The target was a PaaI family thioesterase from the Terrabacteria group: MISRGHYSPVFVTIGSTIHGGAIASLIDTAATVAAWSDNTVPENMRGTTVGLTVTYLAPAEGEDLRATARVLRRGRSLVYLDVEVQSVSGTSVARGLVTYKLG

The starting binder was a nanobody, numbered sequentially along its chain: EVQLVESGGGLVQPGGSLRLSCAASGYISSILMMGWYRQAPGKGREFVAAILSSGSTVYADSVKGRFTISRDNSKNTVYLQMNSLRAEDTAVYYCAAILWGPEHYAYWGQGTQVTVSS

In silico complex, binder last:
Amino acid sequence: MISRGHYSPVFVTIGSTIHGGAIASLIDTAATVAAWSDNTVPENMRGTTVGLTVTYLAPAEGEDLRATARVLRRGRSLVYLDVEVQSVSGTSVARGLVTYKLG
Amino acid sequence: EVQLVESGGGLVQPGGSLRLSCAASGYISSILMMGWYRQAPGKGREFVAAILSSGSTVYADSVKGRFTISRDNSKNTVYLQMNSLRAEDTAVYYCAAILWGPEHYAYWGQGTQVTVSS
Repeated sequence: MISRGHYSPVFVTIGSTIHGGAIASLIDTAATVAAWSDNTVPENMRGTTVGLTVTYLAPAEGEDLRATARVLRRGRSLVYLDVEVQSVSGTSVARGLVTYKLG
Repeated sequence: EVQLVESGGGLVQPGGSLRLSCAASGYISSILMMGWYRQAPGKGREFVAAILSSGSTVYADSVKGRFTISRDNSKNTVYLQMNSLRAEDTAVYYCAAILWGPEHYAYWGQGTQVTVSS
């Protein structure tokens, strides 16, 4: 039996010419979508990114990028996410750790 | 402020199909994603599916392969095509929109009932 704590990854893509700020924005977007794409609905209907750490692993090479967000833990109001950014060819371009306040 | 109006719910036999619609109006330029949650009697809300402004989609595992979310940007309307419906899909389906901003805001529709029964 699969436990109720398992979370599906979220995939978000972005276009061809990319610098570090756009990669950070992609990570933030993917994490936000993953945080809201769950059964938890905050009473105040609000959320915000409270922490974002990006490690850039390889240059973006004029390919589309895909961010895959995975929830590491859902606390009472904080969601902790891991985001992997890969080129469509499979190169690991960046990794992000995100703390998102849902509520 | 954003208004969301759902339609398309109803009664259907197991194995049947329904298509839900959610029309968005008001200050919609900041919508990051729109999607569907559902709530069965006596249970909490369950995420179903979402579509981002970029066109990327997300599905709950329980509906993958059976439900398809899509968008008509000219009408600011999101659709949920629900195929191979089962009794456990019975719920009130709520449209939601998450807006981008200094804080993210969720707006919700009033809900549309889907009943899957013999």

All structures and outcomes below came from computational prediction, and none was measured.

## Step 1

Leu52Met, Ile98Ser and Pro102Tyr together were far inferior by the score to the starting design, which remained the current lead. Binder Leu52 had rested against target Val12 and Val33, and Ile98 against target Trp36. The variant could not be placed reliably, so its contacts were unknown, although a small polar serine would plausibly cover Trp36 poorly.

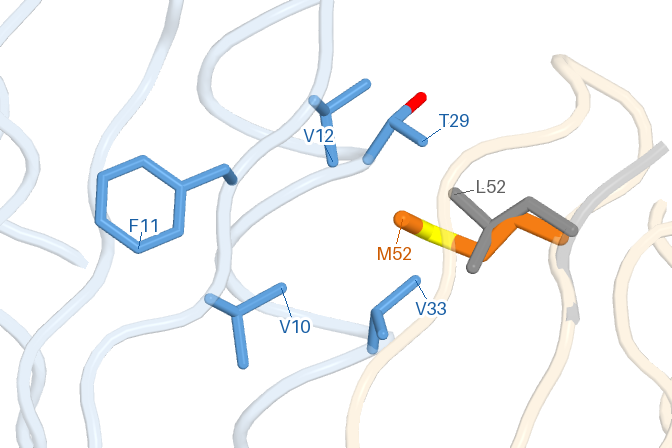
Leu52Met near target Val12 and Val33, with the variant overlaid on the earlier pose (old side chain gray, new orange, target residues blue). These views use one predicted model apiece and draw its polar contacts as dashes; the discussion ignores those that don't recur across predictions.

## Step 2

Leu52Thr with Tyr105Trp left the score essentially unchanged, and neither was kept. In CDR2, the shorter Thr52 still met target Val33 but no longer reached Val12. In CDR3, Trp105 lay against target Arg46 as the tyrosine had. Both positions appeared to tolerate some variation.

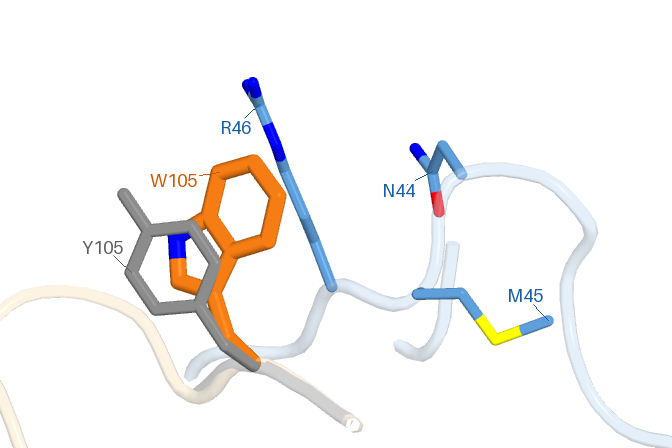
Tyr105Trp beside target Asn44, Met45 and Arg46, with the old binder overlaid on the new pose.

## Step 3

The combination of Met33Gln, Val58Ile and Trp100Leu was predicted to destabilize the complex. In CDR1, the polar Gln33 retained target Val33 but lost Trp36, while Leu100 made no consistent contact. Ile58 added packing against target Val33 and Ser37, yet framework Phe47 lost its contact with target Asp38 and its backbone hydrogen bond to Asn39.

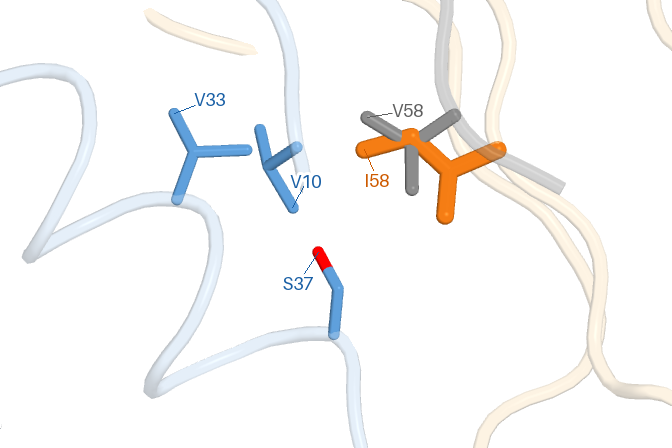
Val58Ile with target Val10, Val33 and Ser37.

## Step 4

Tyr105Trp paired with Ala106Ser scored about level with the current lead, which was retained. Trp105 again lay along target Arg46. Ser106 preserved the alanine's contact with target Trp36 and its main-chain pairing with Met45. It exchanged packing on Met45 for a further hydrogen bond to that residue's backbone, possibly an even trade.

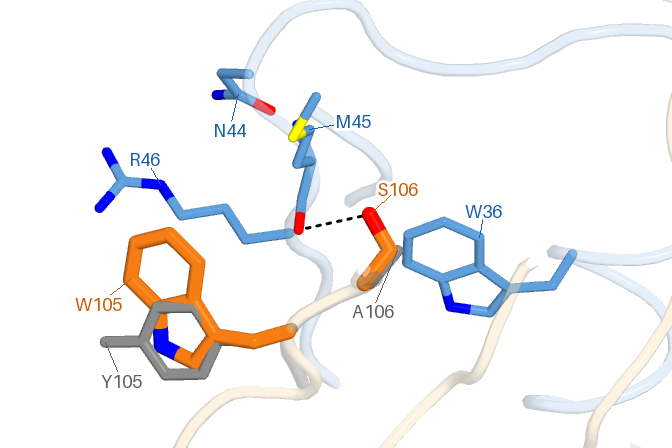
Ala106Ser and Tyr105Trp with target Trp36, Met45 and Arg46.

## Step 5

A variant carrying Ser56Phe and Val58Ile was inferior by the score. The new CDR2 ring found no steady partner, and Ile58 only grazed target Val33, whereas the valine had packed against target Val10. The binder shifted, gaining some contacts but separating its Met33 from target Trp36 and its Tyr37 from target Val41.

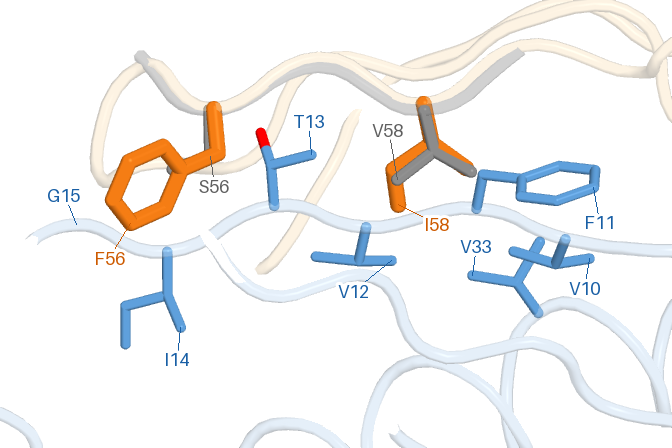
Val58Ile and Ser56Phe near target Val10 to Gly15 and Val33, with the old binder overlaid on the new pose.

## Step 6

His104Asn, Tyr105Ile and Ala106Ser were jointly predicted to stabilize the complex, and this variant became the current lead. Asn104 packed less extensively than histidine but preserved the main-chain pairing with target Gly47 and the hydrogen bond to target Tyr100. Ile105 took over the contact with target Arg46. Ser106 added its hydrogen bond to the backbone of target Met45, this time without giving up packing. Serine had brought no gain alongside Trp105, so any benefit may have depended on its neighbours.

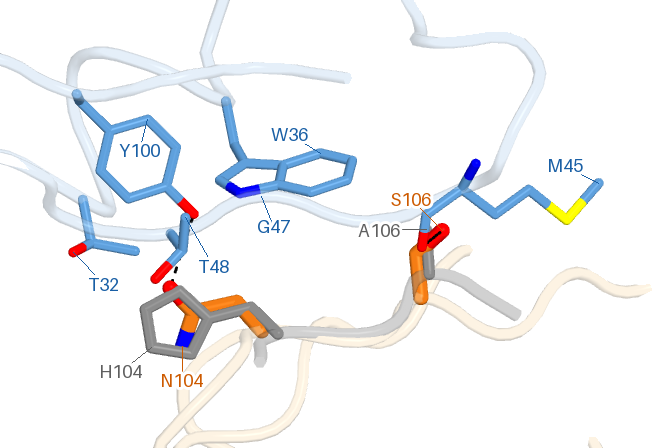
His104Asn and Ala106Ser with target Trp36, Met45, Gly47 and Tyr100.

## Step 7

By the score, Leu32Phe with Asn104Arg was inferior. Arg104 formed a salt bridge with target Asp28 and a hydrogen bond to Thr49, but gave up the bond to target Tyr100. Phe32 kept target Thr32 and lost Val33, and the hydrogen bond from binder Phe47 to target Asn39 disappeared. The larger side chains may have gained local contacts at the expense of overall fit.

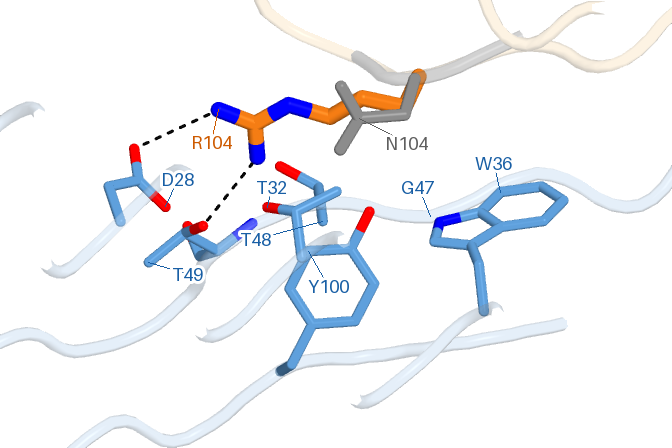
Asn104Arg among target Asp28, Thr32, Gly47, Thr49 and Tyr100.

## Step 8

Strong destabilization was predicted for Glu103Ile with Ser106Thr. Isoleucine still touched target Arg46 but, being uncharged, could not replace the glutamate's salt bridge. Thr106 kept the main-chain pairing with target Met45 while losing the extra hydrogen bond and the packing there, perhaps because of its branched side chain. Either edit could have accounted for the decline.

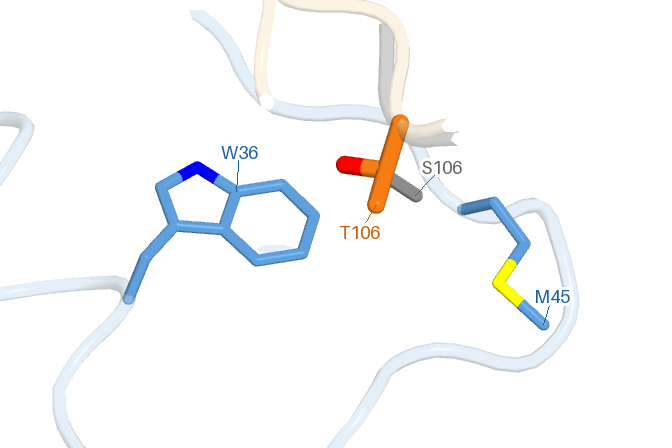
Ser106Thr with target Trp36 and Met45.

## Step 9

Leu32Gly, Ile105Leu and Ser106Thr gave a design far inferior by the score. Glycine removed the side chain that had covered target Thr32 and Val33, and Leu105 scarcely reached target Arg46. Thr106 made no hydrogen bond to target Met45, and the binder moved. Threonine had again accompanied a large decline, though never as the sole edit.

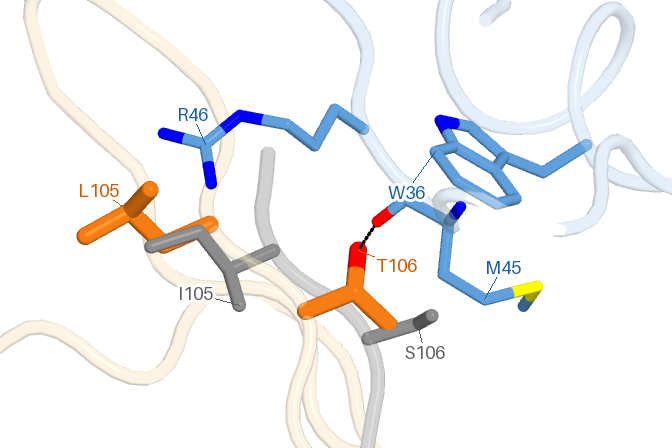
Ser106Thr and Ile105Leu with target Trp36, Met45 and Arg46.

## Step 10

Leu52Val with Ile98Leu was superior by the score, and both edits were carried forward. Val52 kept target Val33 and released Val12, while Leu98 sat against target Trp36 as isoleucine had. Binder Val58 and Asp61 also lost their respective contacts with target Val10 and Ser8. These losses did not explain the gain, although leucine may have fitted the indole ring better.

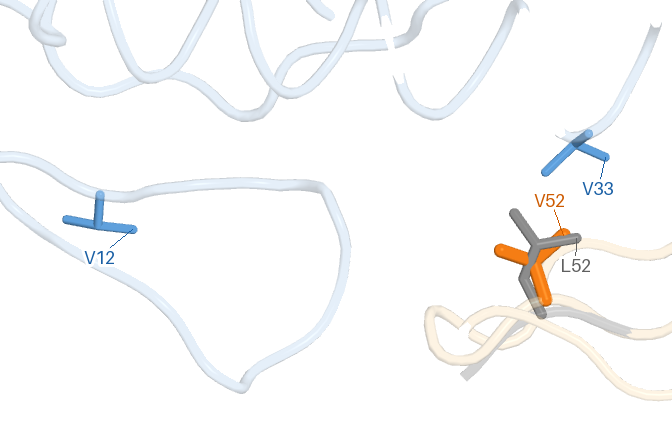
Leu52Val with target Val12 and Val33.

## Step 11

Introducing Ser53Asp, Ser54Thr and Pro102Asp was predicted to destabilize the complex markedly. Thr54 picked up target Thr13, but neither aspartate found a firm partner, and the backbone hydrogen bond from Pro102 to target Thr48 was lost. The binder shifted, and its Leu98 left target Trp36. Proline's rigid ring may have helped to hold CDR3 in shape.

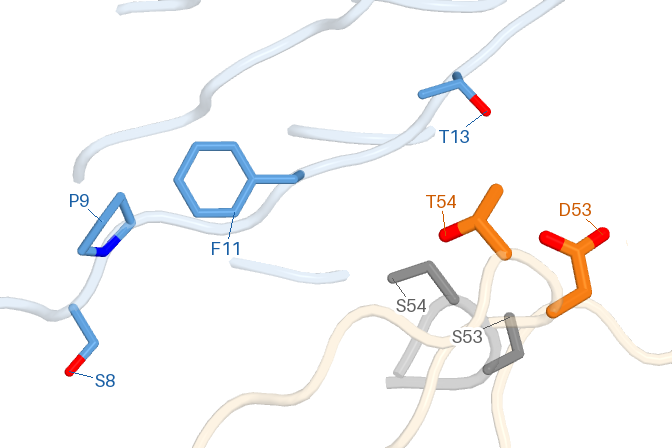
Ser54Thr and Ser53Asp near target Ser8, Pro9, Phe11 and Thr13.

## Step 12

With Ser56Asp and Trp100Arg, the design was superior by the score and became the current lead. Binder position 56 had no persistent contact before or after. Trp100 had leaned on target Asp28, whereas Arg100 only brushed target Thr29. Direct contacts therefore offered no explanation, though charged side chains might suit the solvent at the rim of the interface.

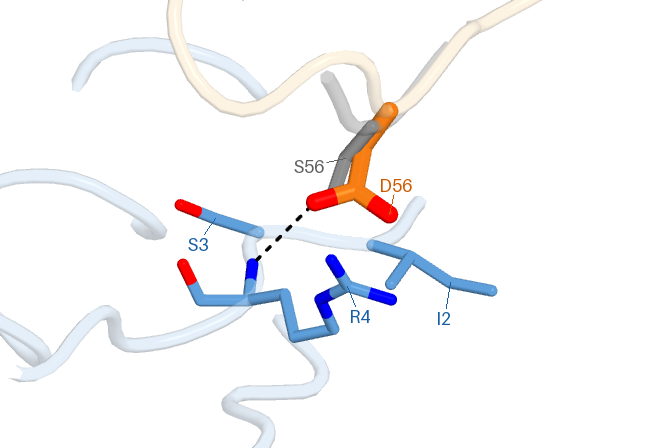
Ser56Asp with target Ile2, Ser3 and Arg4.

## Step 13

Met33Leu and Val52Met together proved inferior by the score. Leu33 touched target Val33 just as methionine had, and Met52 reached target Val12 in addition to Val33. The contacts gave no clear cause, but they showed that wider hydrophobic coverage need not improve the prediction.

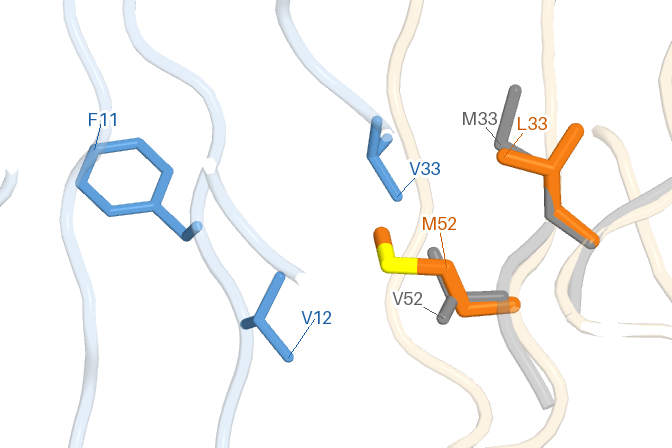
Val52Met and Met33Leu near target Phe11, Val12 and Val33, with the old binder overlaid on the new pose.

## Step 14

Leu98Tyr with Ser106Tyr was predicted to destabilize the complex severely. Tyr98 met target Thr32 instead of Trp36, and Tyr106 stayed on Trp36 but lost all hydrogen bonding to target Met45. The bonds from binder Pro102 to target Thr48 and from binder Asn104 to target Tyr100 also vanished. The bulky rings probably pushed CDR3 away from the target segment it had paired with.

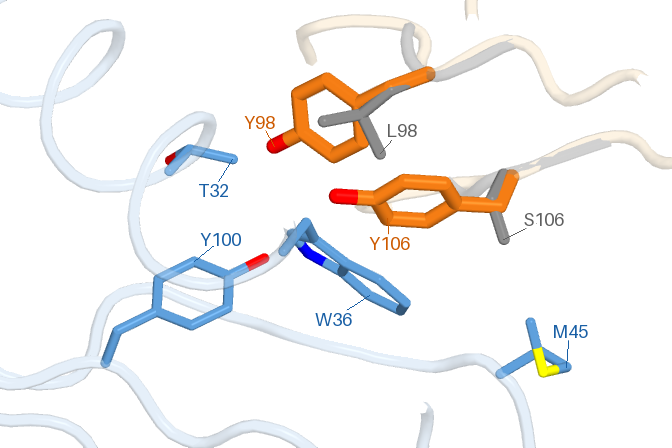
Ser106Tyr and Leu98Tyr near target Thr32, Trp36, Met45 and Tyr100, with the old binder overlaid on the new pose.

## Step 15

Met33Phe, combined with the reversions Leu98Ile and Ser106Ala, was inferior by the score. Phe33 gained contact with target Trp36, which Ile98 also touched. Ala106 packed against target Met45 but lacked the hydroxyl for the additional bond to its backbone. The result was consistent with a contribution from Leu98 or Ser106, without isolating either.

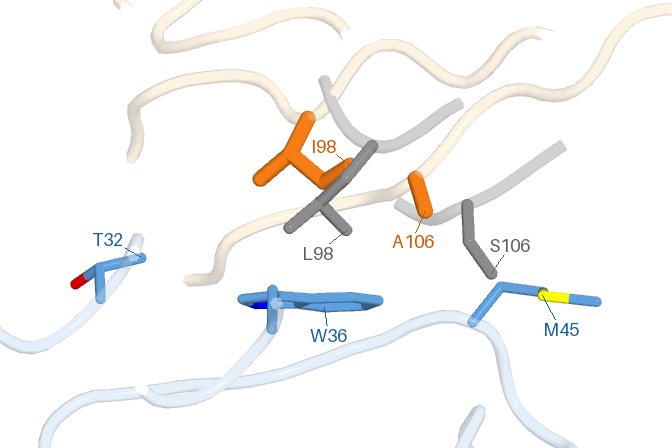
Ser106Ala and Leu98Ile with target Thr32, Trp36 and Met45.

## Step 16

The prediction for Val52Leu, Ser54Gly and Pro102Leu was a less stable complex. Leu52 regained target Val12, Gly54 stayed out of steady contact, and Leu102 maintained the backbone hydrogen bond to target Thr48. Binder Leu32, however, came away from target Thr32. Adding a glycine and removing a proline may also have loosened the loops.

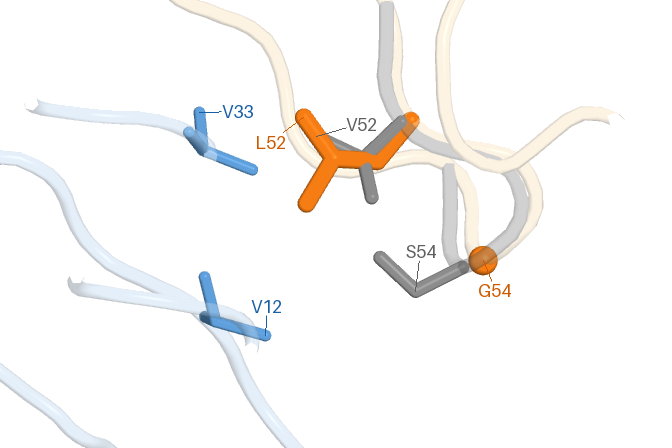
Val52Leu and Ser54Gly near target Val12 and Val33, with the old binder overlaid on the new pose.

## Step 17

Leu32Pro with Arg100Tyr was inferior to the current lead by the score. The new tyrosine settled against target Thr29 and Thr32, but Pro32 lost the leucine's hold on Thr32. Binder Pro102 also lost its hydrogen bond to target Thr48. The added aromatic packing apparently did not compensate.

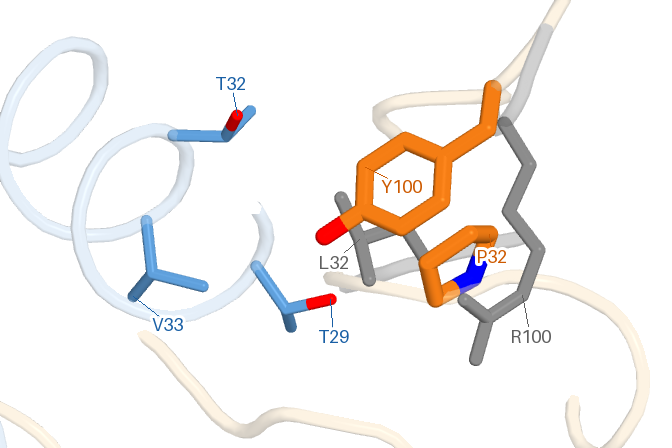
Arg100Tyr and Leu32Pro near target Thr29, Thr32 and Val33, with the old binder overlaid on the new pose.

## Step 18

Asp56Ala and Asn104His were predicted to destabilize the complex substantially. Neither residue at binder position 56 made lasting contact. His104 kept the hydrogen bonds to target Gly47 and Tyr100 and added packing. In the framework, Phe47 lost its bond to target Asn39 as Arg45 gained one to target Val41. These modest changes did not explain so large a decline.

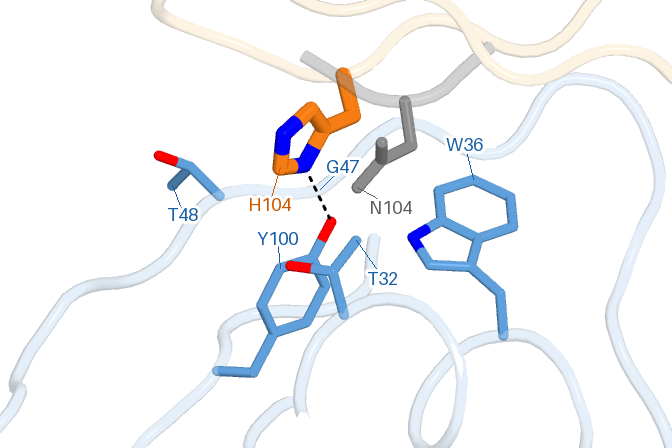
Asn104His among target Thr32, Trp36, Gly47 and Tyr100.

## Final design and interface preferences

The design from step 12 was the best overall and was far superior to the start by the score. It carried Leu52Val, Ser56Asp, Ile98Leu, Trp100Arg, His104Asn, Tyr105Ile and Ala106Ser, and its interface was predicted with confidence.

Final sequence: EVQLVESGGGLVQPGGSLRLSCAASGYISSILMMGWYRQAPGKGREFVAAIVSSGDTVYADSVKGRFTISRDNSKNTVYLQMNSLRAEDTAVYYCAALLRGPENISYWGQGTQVTVSS

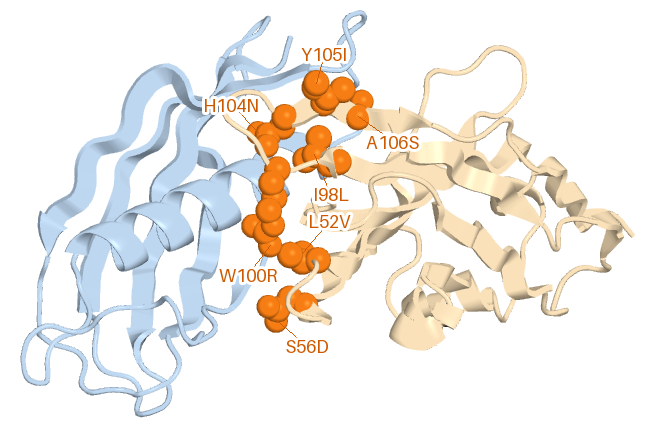
The final complex, with the target pale blue, the binder pale orange and side chains that differ from the start as orange spheres.

Because edits always came in groups, preferences at single positions remained inferences. The predictions favored a CDR3 running along target Met45 to Thr48, held by backbone hydrogen bonds from binder positions 102, 104 and 106. The preferred residues were proline at 102, an acidic Glu103 and a hydrophobic Ile105 against target Arg46, and compact polar side chains at 104 and 106. Of these, Asn104 bonded to target Tyr100 and Ser106 to the backbone of target Met45.

On the target helix, the predictions favored nonaromatic hydrophobic side chains of moderate size: binder Leu32 on target Thr32, Met33 and Val52 on target Val33, and Leu98 on target Trp36. Framework Tyr37, Glu46, Phe47 and Trp108 completed the interface along target Trp36 to Met45. Charged residues were accommodated at binder positions 56 and 100, which made little direct contact.

The predictions disfavored variants with threonine or tyrosine at binder position 106, serine or tyrosine at 98, or isoleucine at 58, as well as those replacing Leu32, Met33, Pro102 or Glu103. Every variant seen to lose the hydrogen bond between binder Phe47 and target Asn39 was also inferior by the score. Overall, the predictions favored preserving backbone hydrogen bonds and the salt bridge to target Arg46 over adding bulk to reach more of the surface.